The target is Cupin, with this sequence: MVHVLRAAERAPSASRTIKFEGEAYGTGISFFSVDNEPGQGPALHVHPYAETWIVKSGRARLVAGEETLDIGPNDIAVMPGNTPHKFTNIGPDRLVIICIHANGTIVQDDLE

The starting minibinder has this sequence: MSEKFKNLSEEERTKKMEKAMEKLVRTGKPSTKEEIIKYGRYQYFIAREIFGLPESIAEELYEKFLEKYLKKQ

Modelled complex:
Amino acid sequence: MVHVLRAAERAPSASRTIKFEGEAYGTGISFFSVDNEPGQGPALHVHPYAETWIVKSGRARLVAGEETLDIGPNDIAVMPGNTPHKFTNIGPDRLVIICIHANGTIVQDDLE
Amino acid sequence: MSEKFKNLSEEERTKKMEKAMEKLVRTGKPSTKEEIIKYGRYQYFIAREIFGLPESIAEELYEKFLEKYLKKQ
Repeated sequence: MVHVLRAAERAPSASRTIKFEGEAYGTGISFFSVDNEPGQGPALHVHPYAETWIVKSGRARLVAGEETLDIGPNDIAVMPGNTPHKFTNIGPDRLVIICIHANGTIVQDDLE
Repeated sequence: MSEKFKNLSEEERTKKMEKAMEKLVRTGKPSTKEEIIKYGRYQYFIAREIFGLPESIAEELYEKFLEKYLKKQ
């Protein structure tokens, strides 16, 4: 049986962020679909598993481990497990970024 | 430095940085010399770039981190 999570059935959210945890559907991934404004982004945090980012549009400043670098449309960034990281939309356009977690639930420790 | 820390004292920012490192160490459980040095470098970067601590303070805290965790080896 295919599972379809209909957009119309999702609760309204002040942010455009979509959260998916795949454990309940038999898949080993979770993700956030992020669509935010310039200057927005999560605080520094860490996961005990790898995370893959796909930038669909816009530009972001990535902080990861000891590195700071900018990523843009169609770039893919991989955060190994236990690497402290964050990103910020550096504008001028909206940032659309998919954040894929190598785990069926989202596990996060905030560091700031 | 993160905007939310700009009105905190250097001492307060140091305490927050130390709390963040406690979480990072607890989760990642660095055990080898190489891993402990890597986490010390994470602390230096976080101290400087996130918490805005002066270079001299970040260097001192880095050395203390290495002393604490490498002595357990």

All structures and changes in binding described here come from a computer model's assessment of predicted interfaces, not from measurements.

Problem: Tyr42, in the binder's second helix, rests against the target's Gly65 and Pro84. What does Tyr42Trp do?

Solution: Predicted affinity is higher. Tryptophan keeps both contacts and adds the target's Asn82 and Thr83, probably because its double ring covers more of that loop. This design becomes the parent sequence, on which each step builds until a better one replaces it.

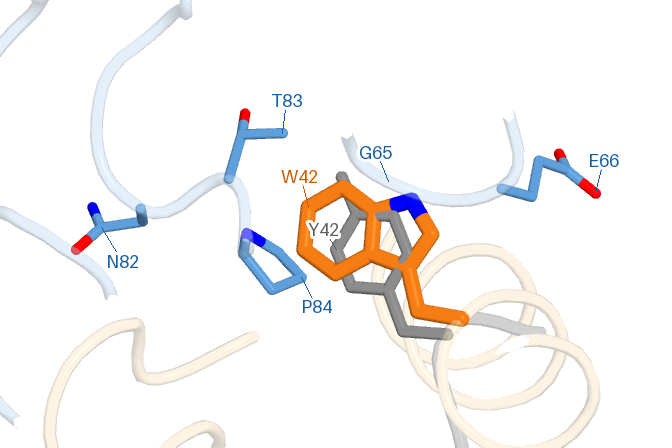
Tyr42Trp, with the old side chain in gray, the new one in orange, and target residues including Gly65, Asn82 and Pro84 in blue. The close-ups each come from a single predicted structure, whose polar contacts are dashed; a bond that most other predictions lack is treated as absent in the text.

Problem: In the same helix, Ile46 touches the target's Leu44 and Pro84. How does Ile46Leu fare?

Solution: The change is computed to be unfavorable. Leucine keeps only Leu44, and the binder's Ile50 loses the target's Glu112. Moving the side chain's branch point may loosen the fit in this background.

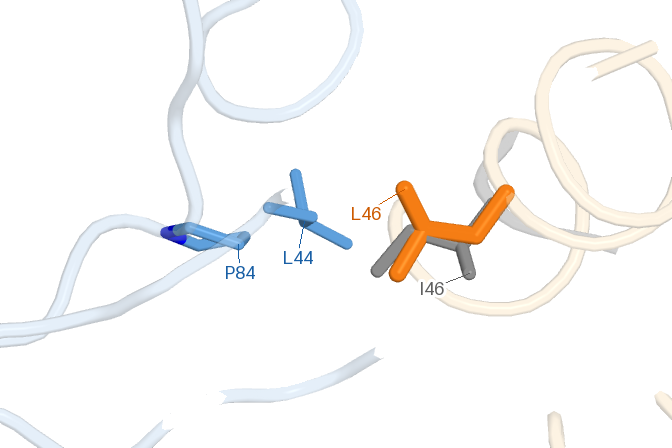
Ile46Leu beside the target's Leu44 and Pro84.

Problem: The binder's loop residue Lys4 hydrogen-bonds to the backbone of the target's Glu112. Thr27, in the first helix, grazes the target's Asn82 and Asp109, while Ile46 meets its Leu44 and Pro84. What happens with Lys4Arg, Thr27Val and Ile46Leu together?

Solution: The modelled interaction gets stronger, and all three enter the parent sequence. Arg4 forms a salt bridge with Glu112 and touches the target's Ala43, despite nearing its positive Lys86. Val27 meets the target's Pro48 and Asp109, and Leu46 keeps both partners. Charge pairing and nonpolar contact may contribute, but no single change can take the credit.

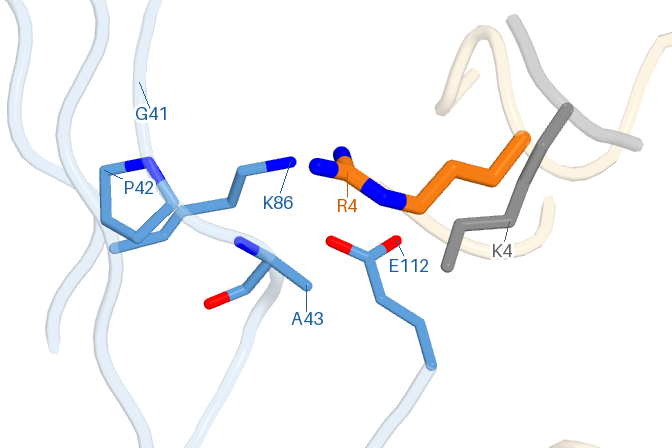
Lys4Arg with the target's Ala43, Lys86 and Glu112.

Problem: Ala20, in the binder's first helix, lies against the target's Leu111. What comes of Ala20Leu?

Solution: Predicted affinity is much lower. Leucine still touches Leu111, but the binder's Ser2 and Val27 lose the target's Glu112 and Pro48, respectively. The extra bulk may nudge the binder out of position.

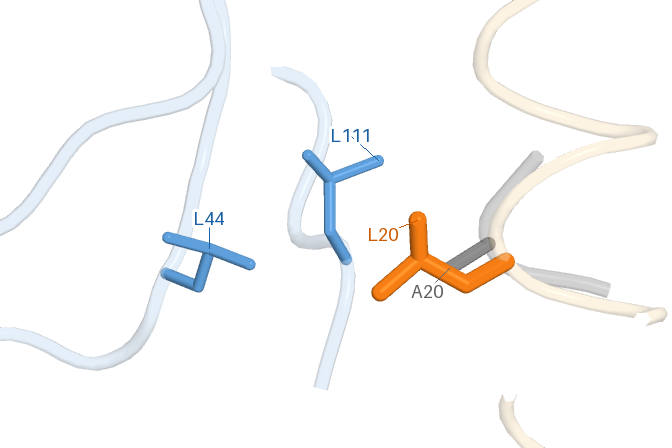
Ala20Leu near the target's Leu44 and Leu111.

Problem: One helical turn along, Leu24 nestles among the target's Val46, Pro84 and Leu111. What is the effect of Leu24Tyr?

Solution: It is predicted to be very damaging. Tyrosine keeps those partners and hydrogen-bonds to the target's Asn82 backbone, but the binder's Trp42 loses Asn82, and Val27 leaves the target's Pro48. This hydrophobic patch seems a poor fit for a long, polar-tipped ring.

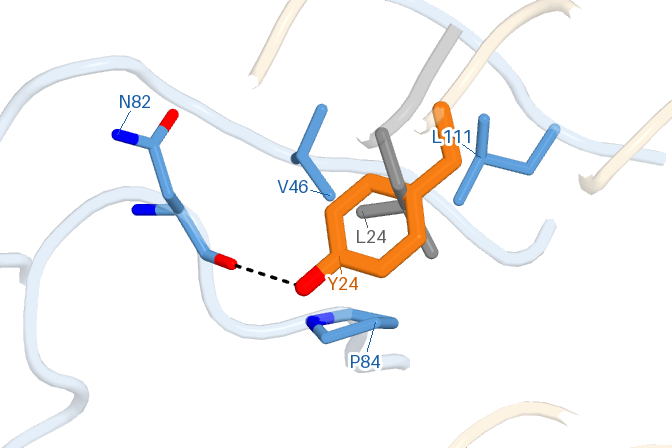
Leu24Tyr among the target's Val46, Asn82, Pro84 and Leu111.

Problem: The binder's Gly28 skims the target's Asn82, Arg41 leans on its Glu66, and Leu46 contacts its Leu44 and Pro84. How do Gly28Asn, Arg41Lys and Leu46Tyr combine?

Solution: Predicted affinity is about the same, so the parent sequence stays. Asn28 and Tyr46 hydrogen-bond to the target's backbone at Asn82 and Gly65, respectively, while Lys41 scarcely reaches Glu66. Gains and losses plausibly cancel.

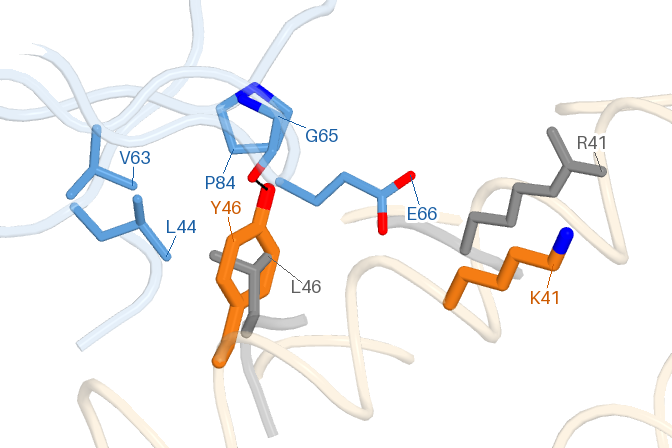
Leu46Tyr and Arg41Lys with the target's Leu44, Gly65, Glu66 and Pro84.

Problem: What does Ala20Ile do where the binder's alanine meets the target's Leu111?

Solution: It is expected to hurt badly. The Leu111 contact survives, but the binder's Ser2, Val27 and Leu46 each lose a contact. Isoleucine is bulkier and less suited to helices than alanine, and either property could matter.

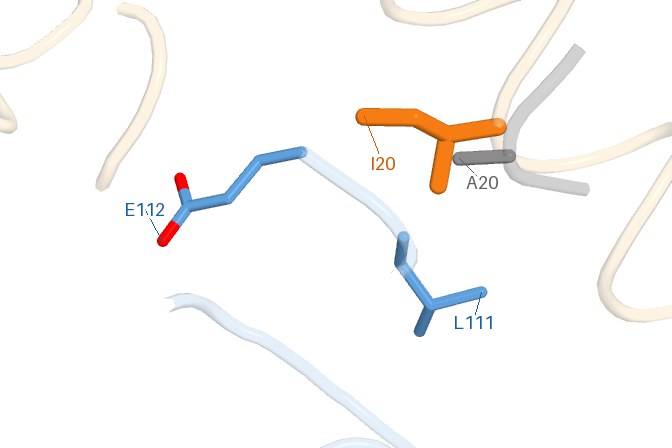
Ala20Ile beside the target's Leu111 and Glu112.

Problem: The binder's Trp42 now spans the target's Gly65, Glu66, Asn82, Thr83 and Pro84. How does Trp42Leu compare?

Solution: The modelled interaction gets weaker. Leucine reaches only Gly65 and Pro84, suggesting that breadth matters here as well as hydrophobicity.

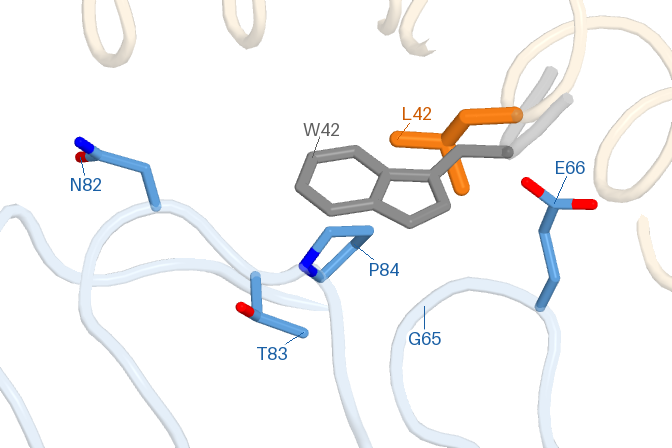
Trp42Leu against the target's Gly65, Glu66, Asn82 and Pro84.

Problem: The binder's Lys23 hydrogen-bonds to the target's Asp110 backbone, Leu24 touches its Val46, Pro84 and Leu111, and Gly28 brushes its Asn82. What follows from Lys23Met, Leu24Pro and Gly28Ala?

Solution: The set is computed to be highly unfavorable. The binder cannot be placed reliably, so its contacts are unknown. Proline may disrupt the first helix, though this step does not isolate it.

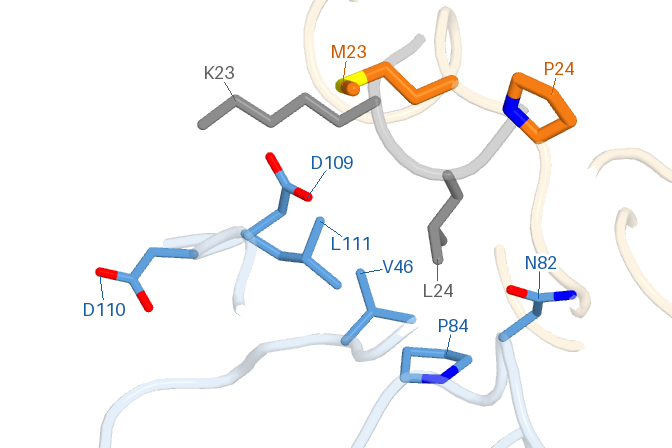
Leu24Pro and Lys23Met, laid onto the parent's pose, near the target's Val46, Pro84, Asp110 and Leu111.

Problem: Ser2, in the binder's opening loop, hydrogen-bonds to the target's Glu112. What about Ser2Asn?

Solution: Predicted affinity is far lower. Asparagine keeps the bond, but the binder's Arg4 loses its salt bridge to Glu112 and its contact with the target's Ala43. The loop may rearrange, although that hardly explains so large a drop.

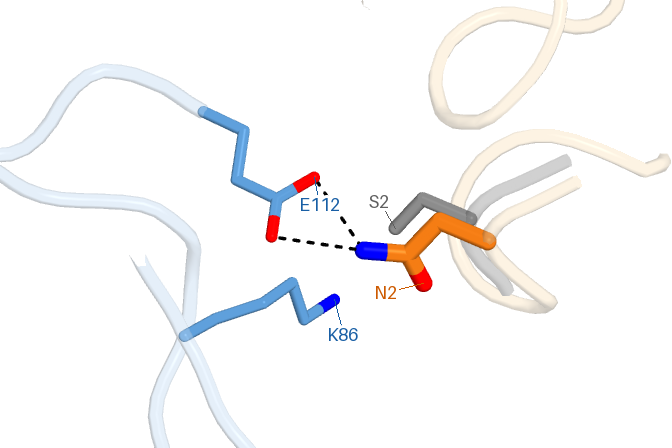
Ser2Asn with the target's Lys86 and Glu112.

Problem: Phe5, in the same loop, rests on the target's Glu112. How does Phe5Met fare?

Solution: The change is predicted to be advantageous and joins the parent sequence. Methionine touches the same residue, so the contacts do not explain the gain. Its flexible chain may simply settle more easily than a rigid ring.

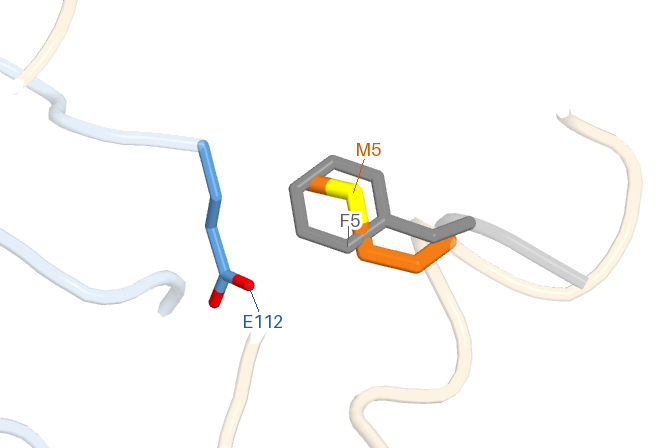
Phe5Met beside the target's Glu112.

Problem: With Met5 in place, the binder's Ala20 still touches the target's Leu111. What does Ala20Ile do in this background?

Solution: Again the modelled interaction gets much weaker. Isoleucine retains Leu111, but the binder's Met5 and Val27 lose contacts, and its Arg26 loses a salt bridge to the target's Asp109. Crowding is the likely cause.

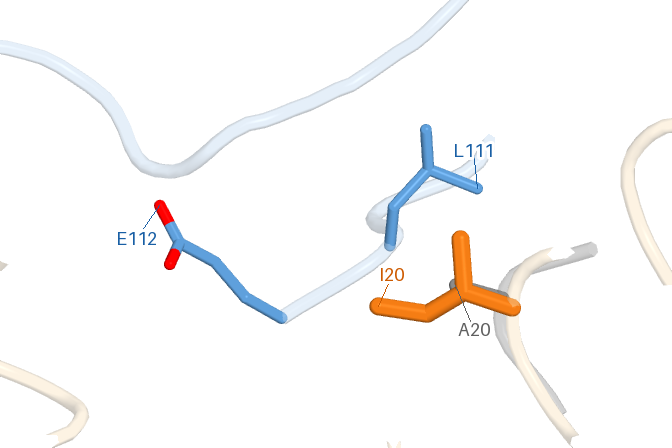
Ala20Ile near the target's Leu111 and Glu112.

Problem: The binder's Trp42 bridges the target's loops around Gly65 and Pro84. What results from Trp42Thr?

Solution: It is expected to hurt. Threonine touches only Pro84, and new contacts elsewhere apparently cannot replace the missing ring.

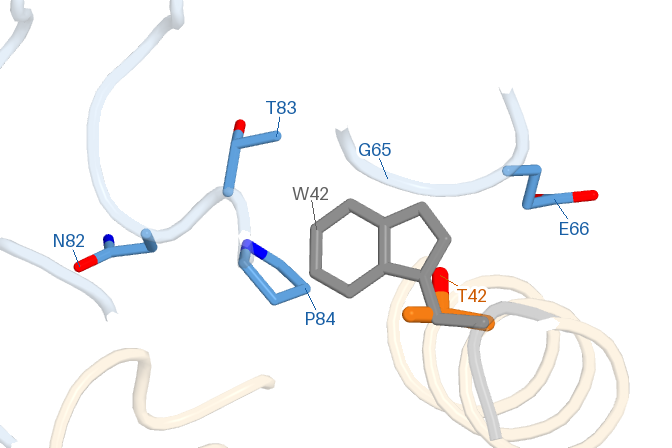
Trp42Thr with the target's Gly65, Asn82 and Pro84.

Problem: Trp42His puts a different ring against those same target loops. How does it compare?

Solution: Predicted affinity is lower. Histidine keeps the target's Gly65, Glu66 and Pro84 and hydrogen-bonds to Glu66, but misses Asn82 and Thr83. Coverage seems worth more than the added bond.

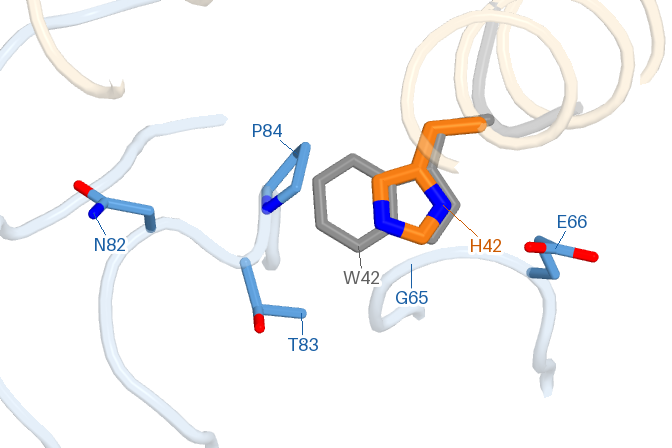
Trp42His with the target's Glu66, Asn82, Thr83 and Pro84.

Problem: The binder's Val27 sits against the target's Pro48. What happens with Val27Ala?

Solution: This step is computed to be unfavorable. Alanine loses Pro48 and merely grazes the target's Asn82, while the binder's Arg26 loses its salt bridge. A lone methyl group is probably too short to reach the proline.

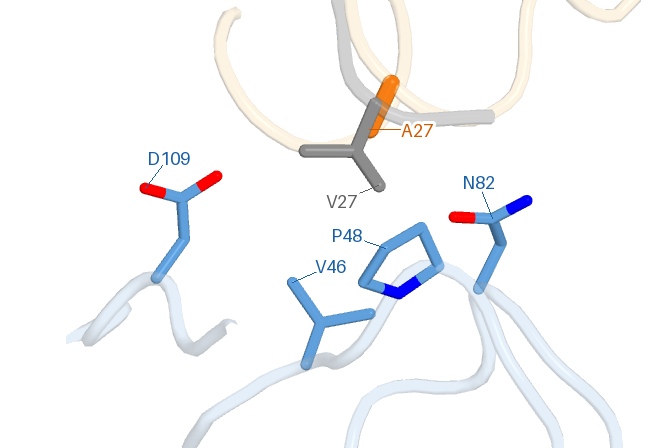
Val27Ala near the target's Pro48, Asn82 and Asp109.

Problem: Ala20Met offers an unbranched side chain where the binder meets the target's Leu111. What is its effect?

Solution: It is predicted to be severely damaging. Leu111 stays in contact, but the binder's Met5, Arg26 and Val27 all lose interactions. With leucine and isoleucine behaving similarly, size looks like the common cause.

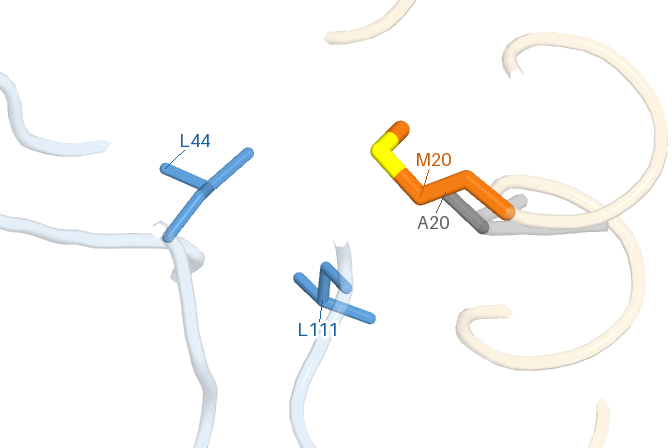
Ala20Met beside the target's Leu44 and Leu111.

Problem: The binder's Arg4 hydrogen-bonds to the target's Gly41 backbone and touches its Ala43 and Glu112, while Ala20 meets its Leu111 and Val27 its Pro48. What do Arg4Phe, Ala20Tyr and Val27Leu do together?

Solution: Predicted affinity is far lower, and no dependable binding arrangement emerges. Bulk at position 20 is a reasonable suspect, but the three effects cannot be separated.

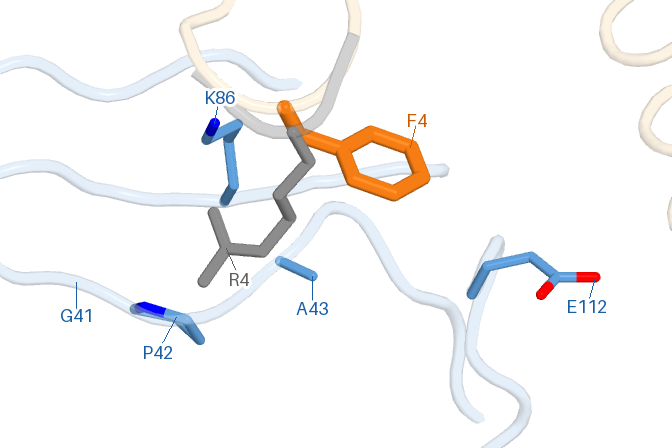
Arg4Phe with the target's Gly41, Ala43 and Glu112.

Problem: Lys15, in the binder's first helix, makes no lasting contact with the target. What does the charge reversal Lys15Glu do?

Solution: It is predicted to be tolerated but brings no clear gain, so it is not kept. Glutamate also finds no steady partner, which probably explains the indifference.

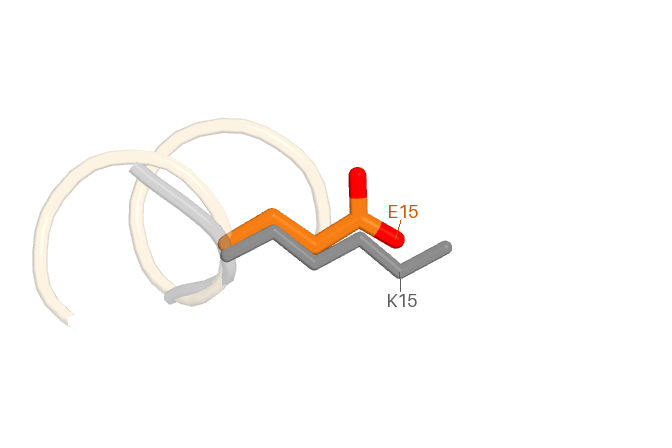
Lys15Glu, with no target residue close enough to draw.

Problem: The binder's Leu24 still contacts the target's Val46, Pro84 and Leu111. How does Leu24Tyr fare now that the parent sequence carries Met5?

Solution: The modelled interaction gets far weaker. Tyrosine again bonds to the target's Asn82 backbone, but loses Val46, and the binder's Arg26, Val27 and Arg41 lose contacts too. The ring probably displaces its neighbors.

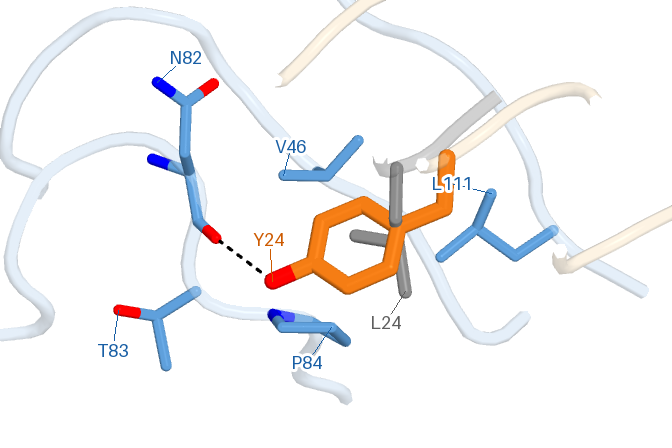
Leu24Tyr beside the target's Val46, Asn82, Pro84 and Leu111.

The best design carries Lys4Arg, Phe5Met, Thr27Val, Tyr42Trp and Ile46Leu. Its interface is confidently modelled, and its predicted affinity is far higher than at the start.

Its sequence is: MSERMKNLSEEERTKKMEKAMEKLVRVGKPSTKEEIIKYGRWQYFLAREIFGLPESIAEELYEKFLEKYLKKQ

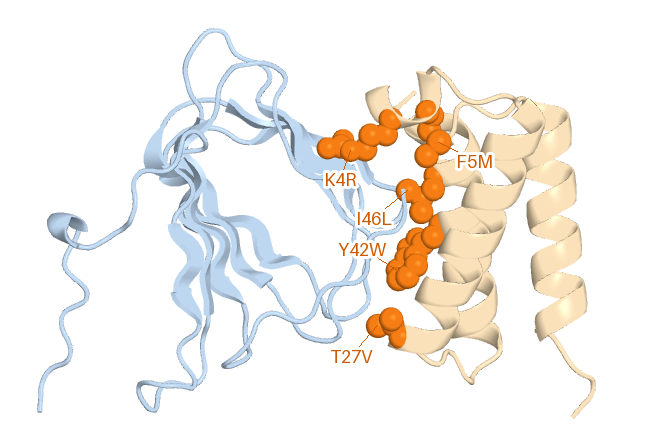
The final complex, with the target in pale blue, the binder in pale orange, and side chains that differ from the start as orange spheres.

Against this target, the predictions favor close nonpolar packing with carefully sized side chains. On the binder's first helix, that means a small alanine at 20 against the target's Leu111, leucine at 24 among its Val46, Pro84 and Leu111, and valine at 27 to reach its Pro48. On the second helix, tryptophan at 42 covers two target loops better than any smaller residue tried. Position 46 is less settled, since leucine is computed to be unfavorable alone yet belongs to a favorable combination.

Around this core, the favored design meets the target's acidic residues: the binder's Ser2, Arg4 and Met5 gather at Glu112, while its Arg26 and Arg41 pair with Asp109 and Glu66, respectively. The predictions argue against enlarging binder position 20, shrinking 27 or 42, and placing tyrosine at 24 or asparagine at 2. They also favor preserving the existing packing over trading it for an extra hydrogen bond.